Scientist: The target is an AMP-binding enzyme from Enterobacterales: EAGEIEARLLQCHGVQGAVVIAREDSPGDTRLVAYLCARPEAELHPAALRQQLAGYLADYMIPSAFVTLDALPLTPNGKLDRQA

The starting nanobody, numbered sequentially like the target, is: EVQLQASGGGLVQAGGSLRLSCAASGRTISNLPMAWFRQAPGKEREFVTAIVGINDRASYTDSVKGRFTISRDNAKNTVYLEMNSLKPEDTAVYYCATVLDQDGLNVRRSGDYDYWGQGTQVTVSS

Predicted starting complex, target first:
């Protein structure tokens, strides 16, 4: 499921990389956080990202937070490189 | 609410090392983004580094990569900035910062952080 969300995020405008983590902030309260890196000169906006995801994903799969980082350790095709 | 206390600054010769601490109280910081910014006299506050909850991944501004290391000690509710190979251009007041609602956060933007520690002065003499 996280992989499906990540794949859709990679198709959003300006997204160069994405990793989605499920976090349980309290018992039974699981939240999805998306960590993104943007293409050069792009700025990522949560409302636009949610709108794009809503066309493909059920509401519960849409991340509750989007955090932009400088870079993720990614493979050449934009997937997380877990060996990094 | 969260309160941050930065410490560990001082005067050091070029090439030397310092370790800054940012101790948090009022809230556990283990899942929060934590960042260090610095401000030299007459300059705008600039991003240095941040650590986020994805396996404590860190971002660094280019001028400090390979010299500075951010880390988090969850048992002490504290973030550290280990600074090595210090240069005179690293001279600044260093601030730590966090935000409770990280939706839309760009880790480099100072305006996206709501809670700031008091600064700690780092002075690097040539």
């Amino acid at each position: 499921e996280a992989g499906e969300i990540e794949a859709r995020l990679l198709q959003c405008h300006g997204v160069q990389g994405a990793v989605v983590i499920a976090r349980e902030d309290s018992p039974g309260d699981t939240r999805l956080v998306a960590y993104l890196c943007a293409r050069p000169e792009a700025e990522l906006h949560p409302a636009a990202l949610r709108q794009q995801l809503a066309g493909y994903l059920a509401d519960y799969m849409i991340p509750s937070a989007f955090v932009t980082l400088d870079a993720l350790p990614l493979t050449p095709n934009g997937k997380l490189d877990r060996q990094a | 609410e969260v309160q941050l206390q930065a410490s560990g600054g001082g005067l050091v010769q070029a090439g030397g090392s310092l370790r800054l601490s940012c101790a948090a109280s009022g809230r556990t910081i283990s899942n929060l983004p934590m960042a260090w910014f610095r401000q030299a006299p007459g300059k705008e506050r600039e991003f240095v580094t941040a650590i986020v909850g994805i396996n404590d991944r860190a971002s660094y501004t280019d001028s400090v990569k390979g010299r500075f290391t951010i880390s988090r000690d969850n048992a002490k509710n504290t973030v550290y900035l280990e600074m090595n190979s210090l240069k005179p251009e690293d001279t600044a007041v260093y601030y730590c910062a966090t935000v409770l609602d990280q939706d839309g956060l760009n880790v480099r933007r100072s305006g996206d952080y709501d809670y700031w520690g008091q600064g700690t002065q780092v002075t690097v003499s040539s």

Colleague: All structures and outcomes here are computed, and none has been checked by experiment.

Scientist: What does Arg57→Leu do in the binder's CDR2?

Colleague: It comes out ahead in the prediction and becomes the working design. Arginine touches only the target's Pro73, while leucine also reaches Tyr35 and Leu69, and binder Asn55 now meets target Ile21. A nonpolar side chain probably suits this hydrophobic patch better than a charged one.

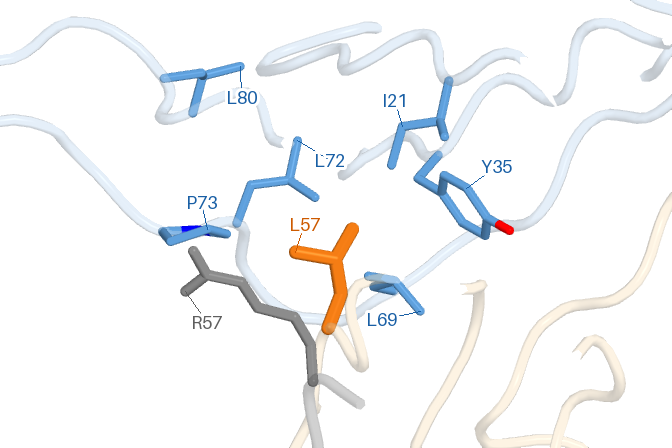
Arg57→Leu near Tyr35, Leu69 and Pro73, with the old side chain gray, the new one orange and target residues blue. Throughout, dashed lines are the polar contacts of just the one model drawn; some don't hold up in repeat predictions, and the text doesn't count them.

Scientist: And Asn55→Tyr + Val107→Phe, in CDR2 and CDR3?

Colleague: That variant is computed to be unfavorable, so the working design stands. Tyr55 stays against the target's Ile21 and trades Gln83 for Leu80. Phe107 keeps valine's backbone hydrogen bond to target Thr68 and its contact with Leu69. These contacts don't explain the decline.

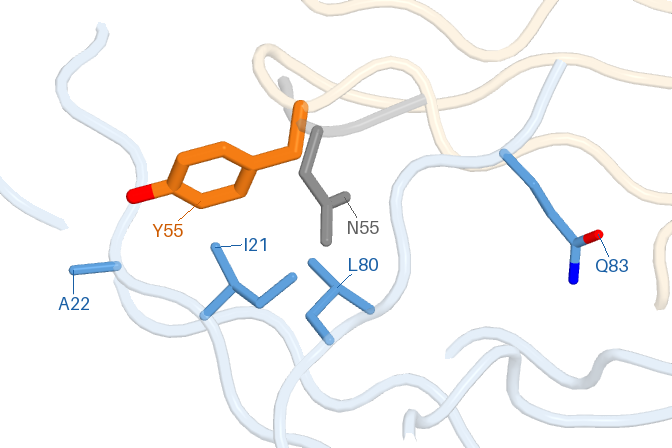
Asn55→Tyr with the target's Ile21, Leu80 and Gln83.

Scientist: What about Ile54→Leu + Val107→Ile?

Colleague: This pair is predicted to bind better, and both replacements enter the working design. In CDR2, Ile54 only grazes the target's Ile21, whereas leucine nestles among Val19, Ile21, Tyr35 and Leu80. Ile107 keeps valine's contacts. The fuller hydrophobic fit may outweigh binder Asn55 leaving Ile21 and Leu57 leaving Tyr35, though neither replacement is tested alone.

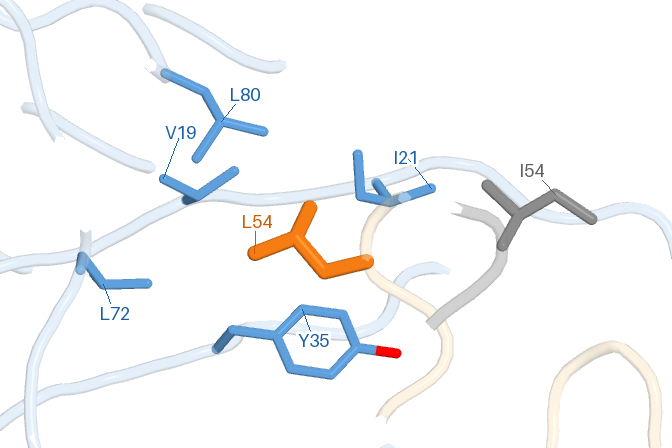
Ile54→Leu among the target's Val19, Ile21, Tyr35 and Leu80, with the old binder overlaid on the new pose.

Scientist: How does Ser59→Arg + Ile107→Leu fare?

Colleague: It falls far behind in the prediction and is dropped. CDR2's Ser59 merely brushes the target's Asp70, while arginine forms a salt bridge with it and a hydrogen bond to the Ala71 backbone. Leu107 adds target Val67 to its contacts. Binder Val52 loses target Leu69, but that hardly explains so large a fall.

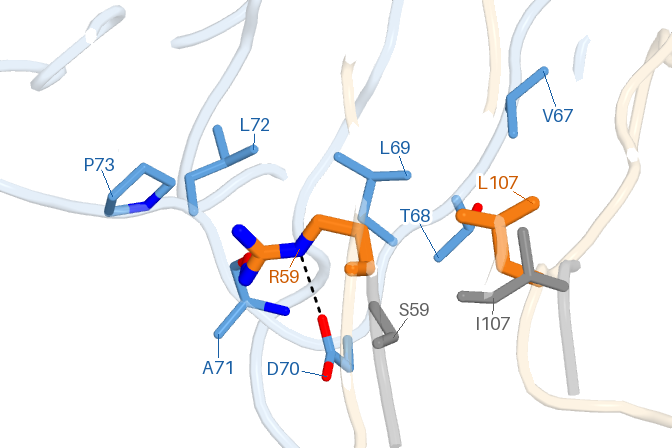
Ser59→Arg + Ile107→Leu along the target's Val67 to Pro73.

Scientist: Suppose CDR3 takes Leu105→Tyr + Arg109→Tyr.

Colleague: The result is far inferior by the score, and neither is kept. In the working design, Leu105 rests on the target's Val67 and bonds backbone to backbone with Thr68, while Arg109 forms a salt bridge with Glu43. Tyrosine cannot supply that charge, but the variant's placement is too uncertain to describe new contacts.

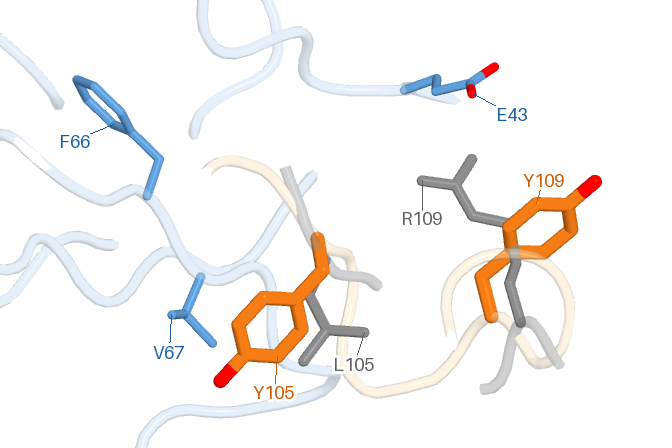
Leu105→Tyr + Arg109→Tyr with the target's Glu43, Phe66 and Val67.

Scientist: What happens with Leu54→Ile + Asn106→His?

Colleague: It is predicted to bind much worse, so we keep the working design. Residue 54 leaves the hydrophobic cluster for the target's Arg23, and binder Asn31 gains a hydrogen bond to the target's Glu24 backbone, suggesting a shifted pose. In CDR3, His106 lies against target Thr68 just as asparagine does.

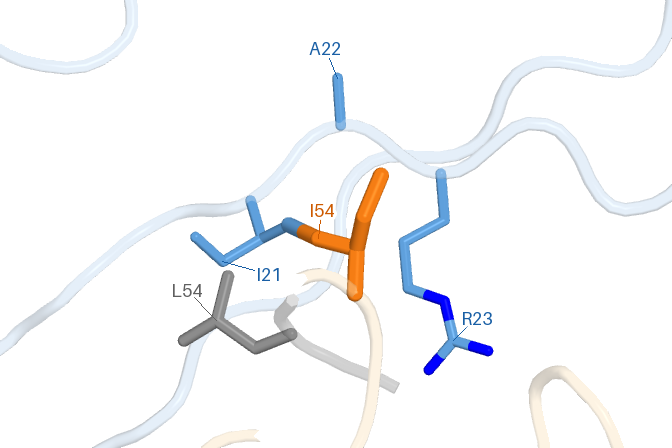
Leu54→Ile beside the target's Ile21, Ala22 and Arg23, with the old binder overlaid on the new pose.

Scientist: And Leu54→Val + Leu105→Lys?

Colleague: That is computed to be strongly unfavorable and is set aside. The shorter Val54 has no consistent contact with the target. Lys105 keeps the backbone bond to target Thr68 but loses Val67. Binder Leu57 regains target Tyr35, apparently too little to offset losing both leucines' hydrophobic contacts.

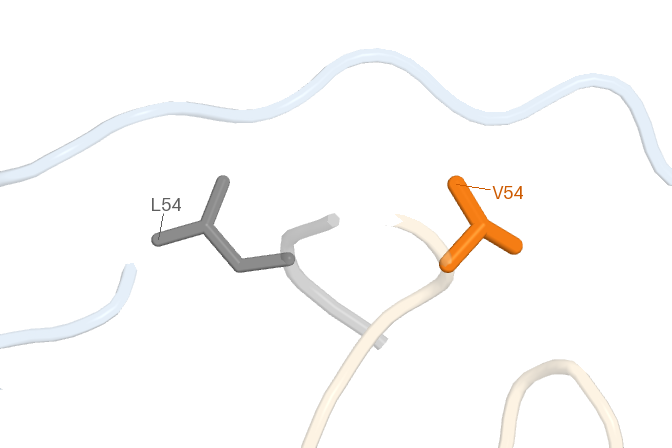
Leu54→Val with the old binder overlaid on the new pose and no target residue near enough to draw.

Scientist: How about Leu54→Ile + Gly111→Ser?

Colleague: The variant comes out behind and isn't adopted. Here Ile54 holds the target's Val19, Ile21 and Tyr35 but misses Leu80. CDR3 position 111 makes no lasting target contact either way. Leucine's shape may fit better, although losing glycine's flexibility could also matter.

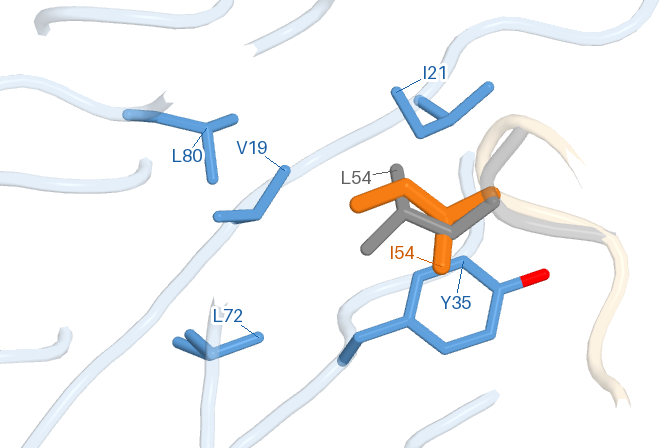
Leu54→Ile with the target's Val19, Ile21, Tyr35 and Leu80.

Scientist: What does Ser30→Lys + Asn55→Asp give?

Colleague: It is superior by the score, and the working design takes both. Asn55 only skims the target's Leu80 and Arg82, whereas the similarly sized but negative aspartate forms a salt bridge with Arg82. Binder Gln102 also gains a hydrogen bond to target Arg23. In CDR1, neither Ser30 nor Lys30 steadily touches the target, so the charge pair is the likelier cause, though it isn't isolated.

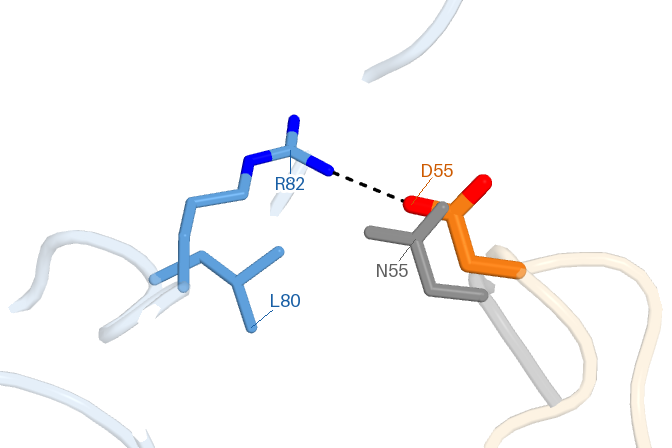
Asn55→Asp beside the target's Leu80 and Arg82.

Scientist: And Val52→Arg alone, in CDR2?

Colleague: The prediction puts it far behind, so valine stays. Arginine still contacts the target's Tyr35 and Leu69, but binder Gly53 loses its backbone hydrogen bonds to target Arg23 and Tyr35. Binder Leu54 slips off target Val19, picking up Arg23 and Val33. A long, charged side chain seems to unseat the loop.

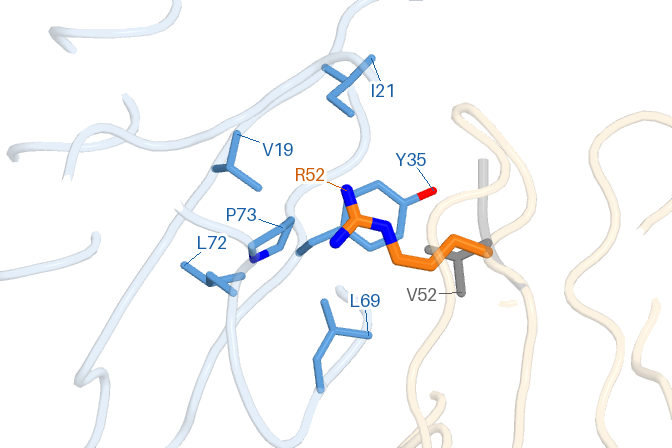
Val52→Arg near the target's Tyr35 and Leu69.

Scientist: What comes of Leu54→Phe + Arg109→Tyr?

Colleague: Predicted binding is much worse, and both are discarded. Phe54 retains the target's Ile21, Tyr35 and Leu80 but not Val19. Binder Gly53 again loses its backbone bonds and Val52 leaves target Leu69, perhaps because the ring crowds CDR2. Tyr109 also gives up the salt bridge to target Glu43, so either replacement could be responsible.

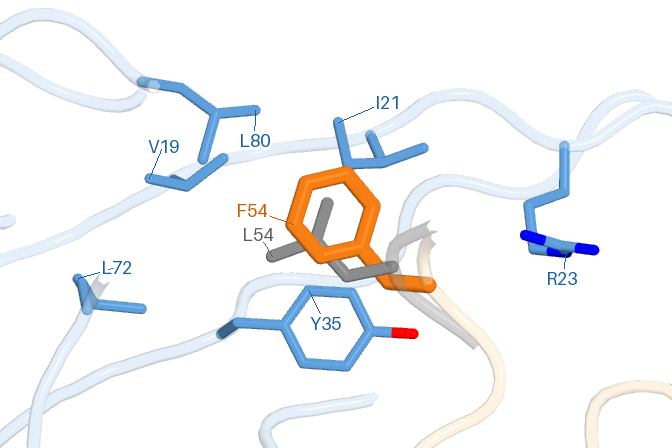
Leu54→Phe among the target's Val19, Ile21, Tyr35 and Leu80.

Scientist: What about Leu105→Arg by itself?

Colleague: It is computed to be highly unfavorable, so leucine remains. The backbone bond to target Thr68 survives, but the Val67 contact goes, as with lysine. CDR2 shifts too: Leu54 loses target Val19 and Ile21, and Gly53 its bond to Arg23, despite some new contacts elsewhere. Leucine's fit against Val67 probably helps position the whole binder.

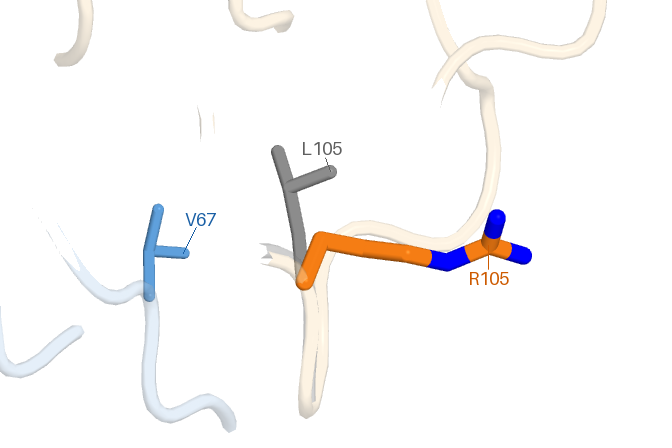
Leu105→Arg beside the target's Val67.

Scientist: How does Asn31→Trp + Gln102→Glu compare?

Colleague: It comes out about level in the prediction, and the working design is unchanged. In CDR1, Trp31 keeps the target's Arg23, adds Asp25 and bonds to the Glu24 backbone. In CDR3, Glu102 replaces a hydrogen bond to target Arg23 with salt bridges to Arg23 and Arg31, and touches Val67. However, it sits near the target's negative Asp25, and binder Gly53 loses its Arg23 bond. Gains and costs may cancel.

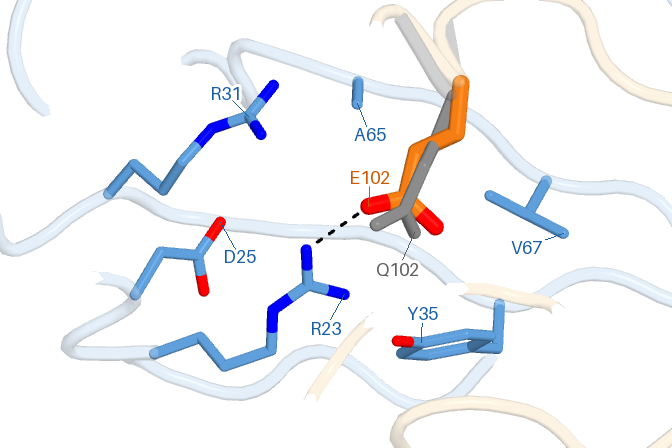
Gln102→Glu with the target's Arg23, Asp25 and Arg31.

Scientist: And Asp55→Gln + Arg108→His?

Colleague: That pair is inferior by the score and isn't carried forward. Salt bridges give way to hydrogen bonds, from Gln55 to the target's Arg82 and from CDR3's His108 to its Asp70. Gln55 adds contact with target Leu80, but binder Gly53 and Gln102 lose their hydrogen bonds. Full charges seem preferable at one or both sites.

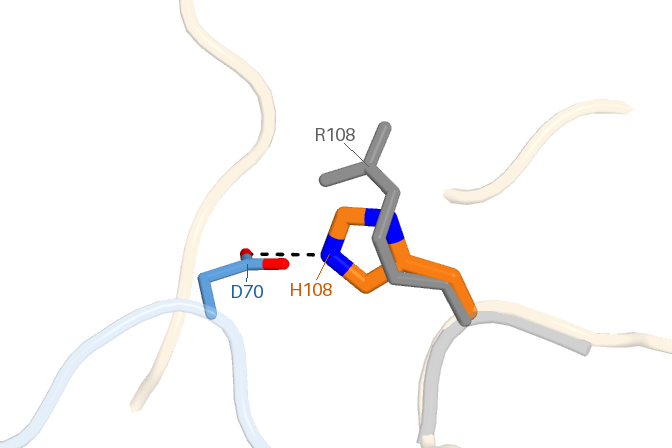
Arg108→His beside the target's Asp70.

Scientist: What is the effect of Leu54→Met + Leu57→Glu?

Colleague: The variant is predicted to bind far worse and is left out. Met54 swaps the target's Leu80 for Pro73. Glu57 touches Pro73 as leucine does, but brings a charge to the hydrophobic patch, a plausible cost. Hydrogen bonds from binder Gly53 to target Tyr35 and from Gln102 to Arg23 also disappear.

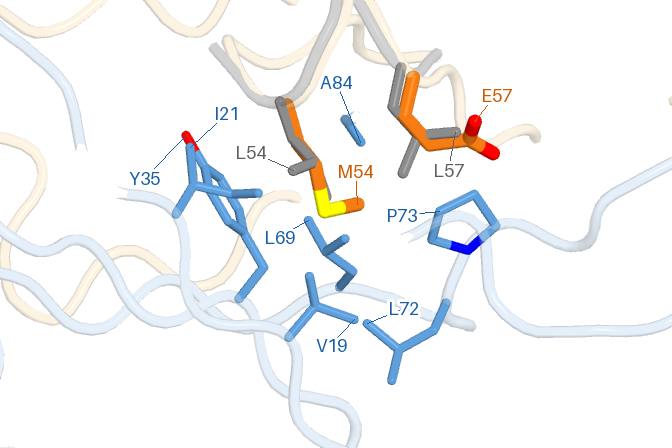
Leu54→Met + Leu57→Glu near the target's Ile21, Tyr35 and Pro73.

Scientist: Suppose we take Asp103→Pro + Ile107→Pro.

Colleague: It lands far behind in the prediction, so neither stays. CDR3's Asp103 lies against the target's Pro46 and Ala65, forms a salt bridge with Arg50 and bonds to the Phe66 backbone. Pro103 has only a backbone bond to Phe66, while binder Gly104 loses its own. Pro107 moves from target Leu69 to Val67 and loses the Thr68 bond. Proline lacks a backbone NH, which probably disrupts pairing with this target strand.

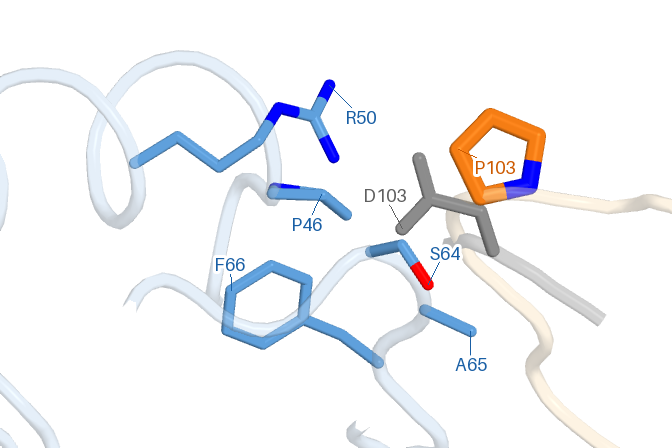
Asp103→Pro with the target's Pro46, Arg50, Ala65 and Phe66.

Scientist: And Leu105→Ile + Arg108→Gly?

Colleague: This is computed to be very unfavorable, and the working design holds. Ile105 preserves leucine's contacts, but Gly108 gives up both packing and the salt bridge at the target's Asp70. Binder Val52, Gly53 and Leu54 each lose a contact too. The missing arginine is the more obvious suspect, though isoleucine isn't cleared.

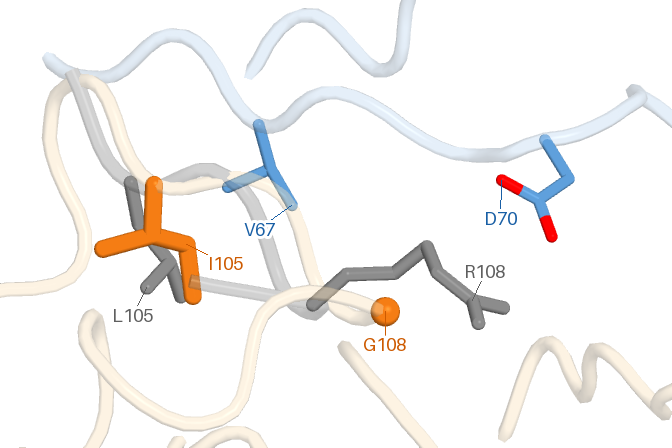
Leu105→Ile + Arg108→Gly with the target's Val67 and Asp70.

Scientist: How does Asp103→Thr + Leu105→Phe do?

Colleague: It is predicted to bind worse and isn't retained. Thr103 loses the target's Arg50, Pro46 and Ala65, and Phe105 loses Val67 while keeping the Thr68 bond. Backbone bonds to target Phe66 now come from binder residues 102, 103 and 105 instead of Gly104. That rearranged pairing apparently cannot replace the side-chain contacts.

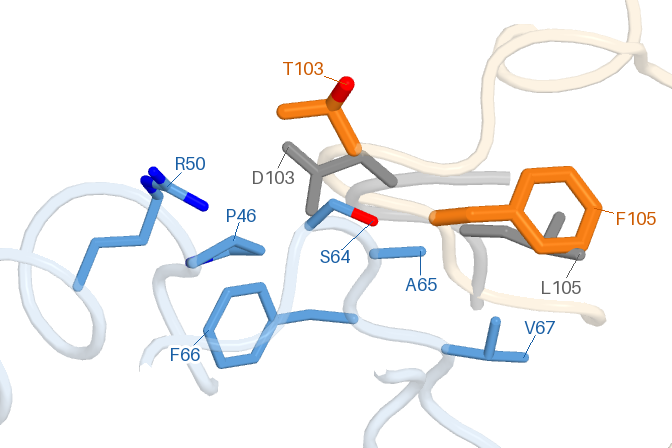
Asp103→Thr + Leu105→Phe near the target's Arg50, Phe66 and Val67.

Scientist: Which design is best overall?

Colleague: The one with Ser30→Lys + Ile54→Leu + Asn55→Asp + Arg57→Leu + Val107→Ile. It has a confidently modelled interface and is predicted to bind far better than the start: EVQLQASGGGLVQAGGSLRLSCAASGRTIKNLPMAWFRQAPGKEREFVTAIVGLDDLASYTDSVKGRFTISRDNAKNTVYLEMNSLKPEDTAVYYCATVLDQDGLNIRRSGDYDYWGQGTQVTVSS

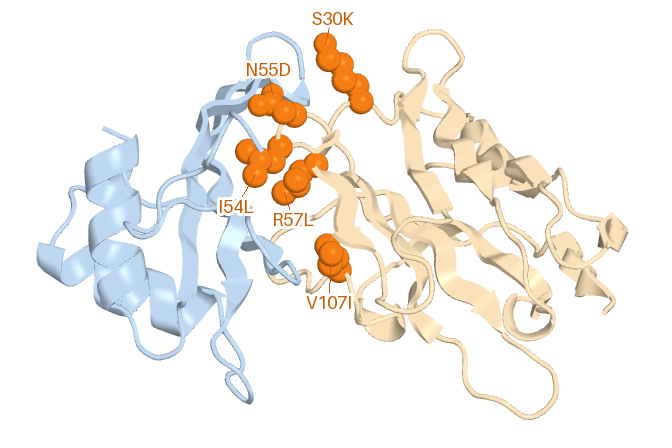
The final complex, with the target pale blue, the binder pale orange and side chains that differ from the start as orange spheres.

Scientist: So what does this target want from a binder?

Colleague: In CDR2, the predictions favor moderately sized nonpolar side chains: Val52 against the target's Tyr35 and Leu69, Leu54 among Val19, Ile21, Tyr35 and Leu80, and Leu57 on Pro73, with Gly53's backbone bonds intact. In CDR3, they favor a backbone paired with target Phe66 and Thr68, with Leu105 covering Val67 and Ile107 on Leu69. Around these, they favor complementary charges: binder Asp55, Asp103, Arg108 and Arg109 facing target Arg82, Arg50, Asp70 and Glu43, respectively.

They disfavor arginine at binder positions 52 and 105. On weaker evidence from paired replacements, they also disfavor aromatic rings in place of the nonpolar anchors, prolines in the paired stretch and removal of those salt bridges. Extra contacts alone do not ensure better predicted binding, especially when existing ones are disturbed.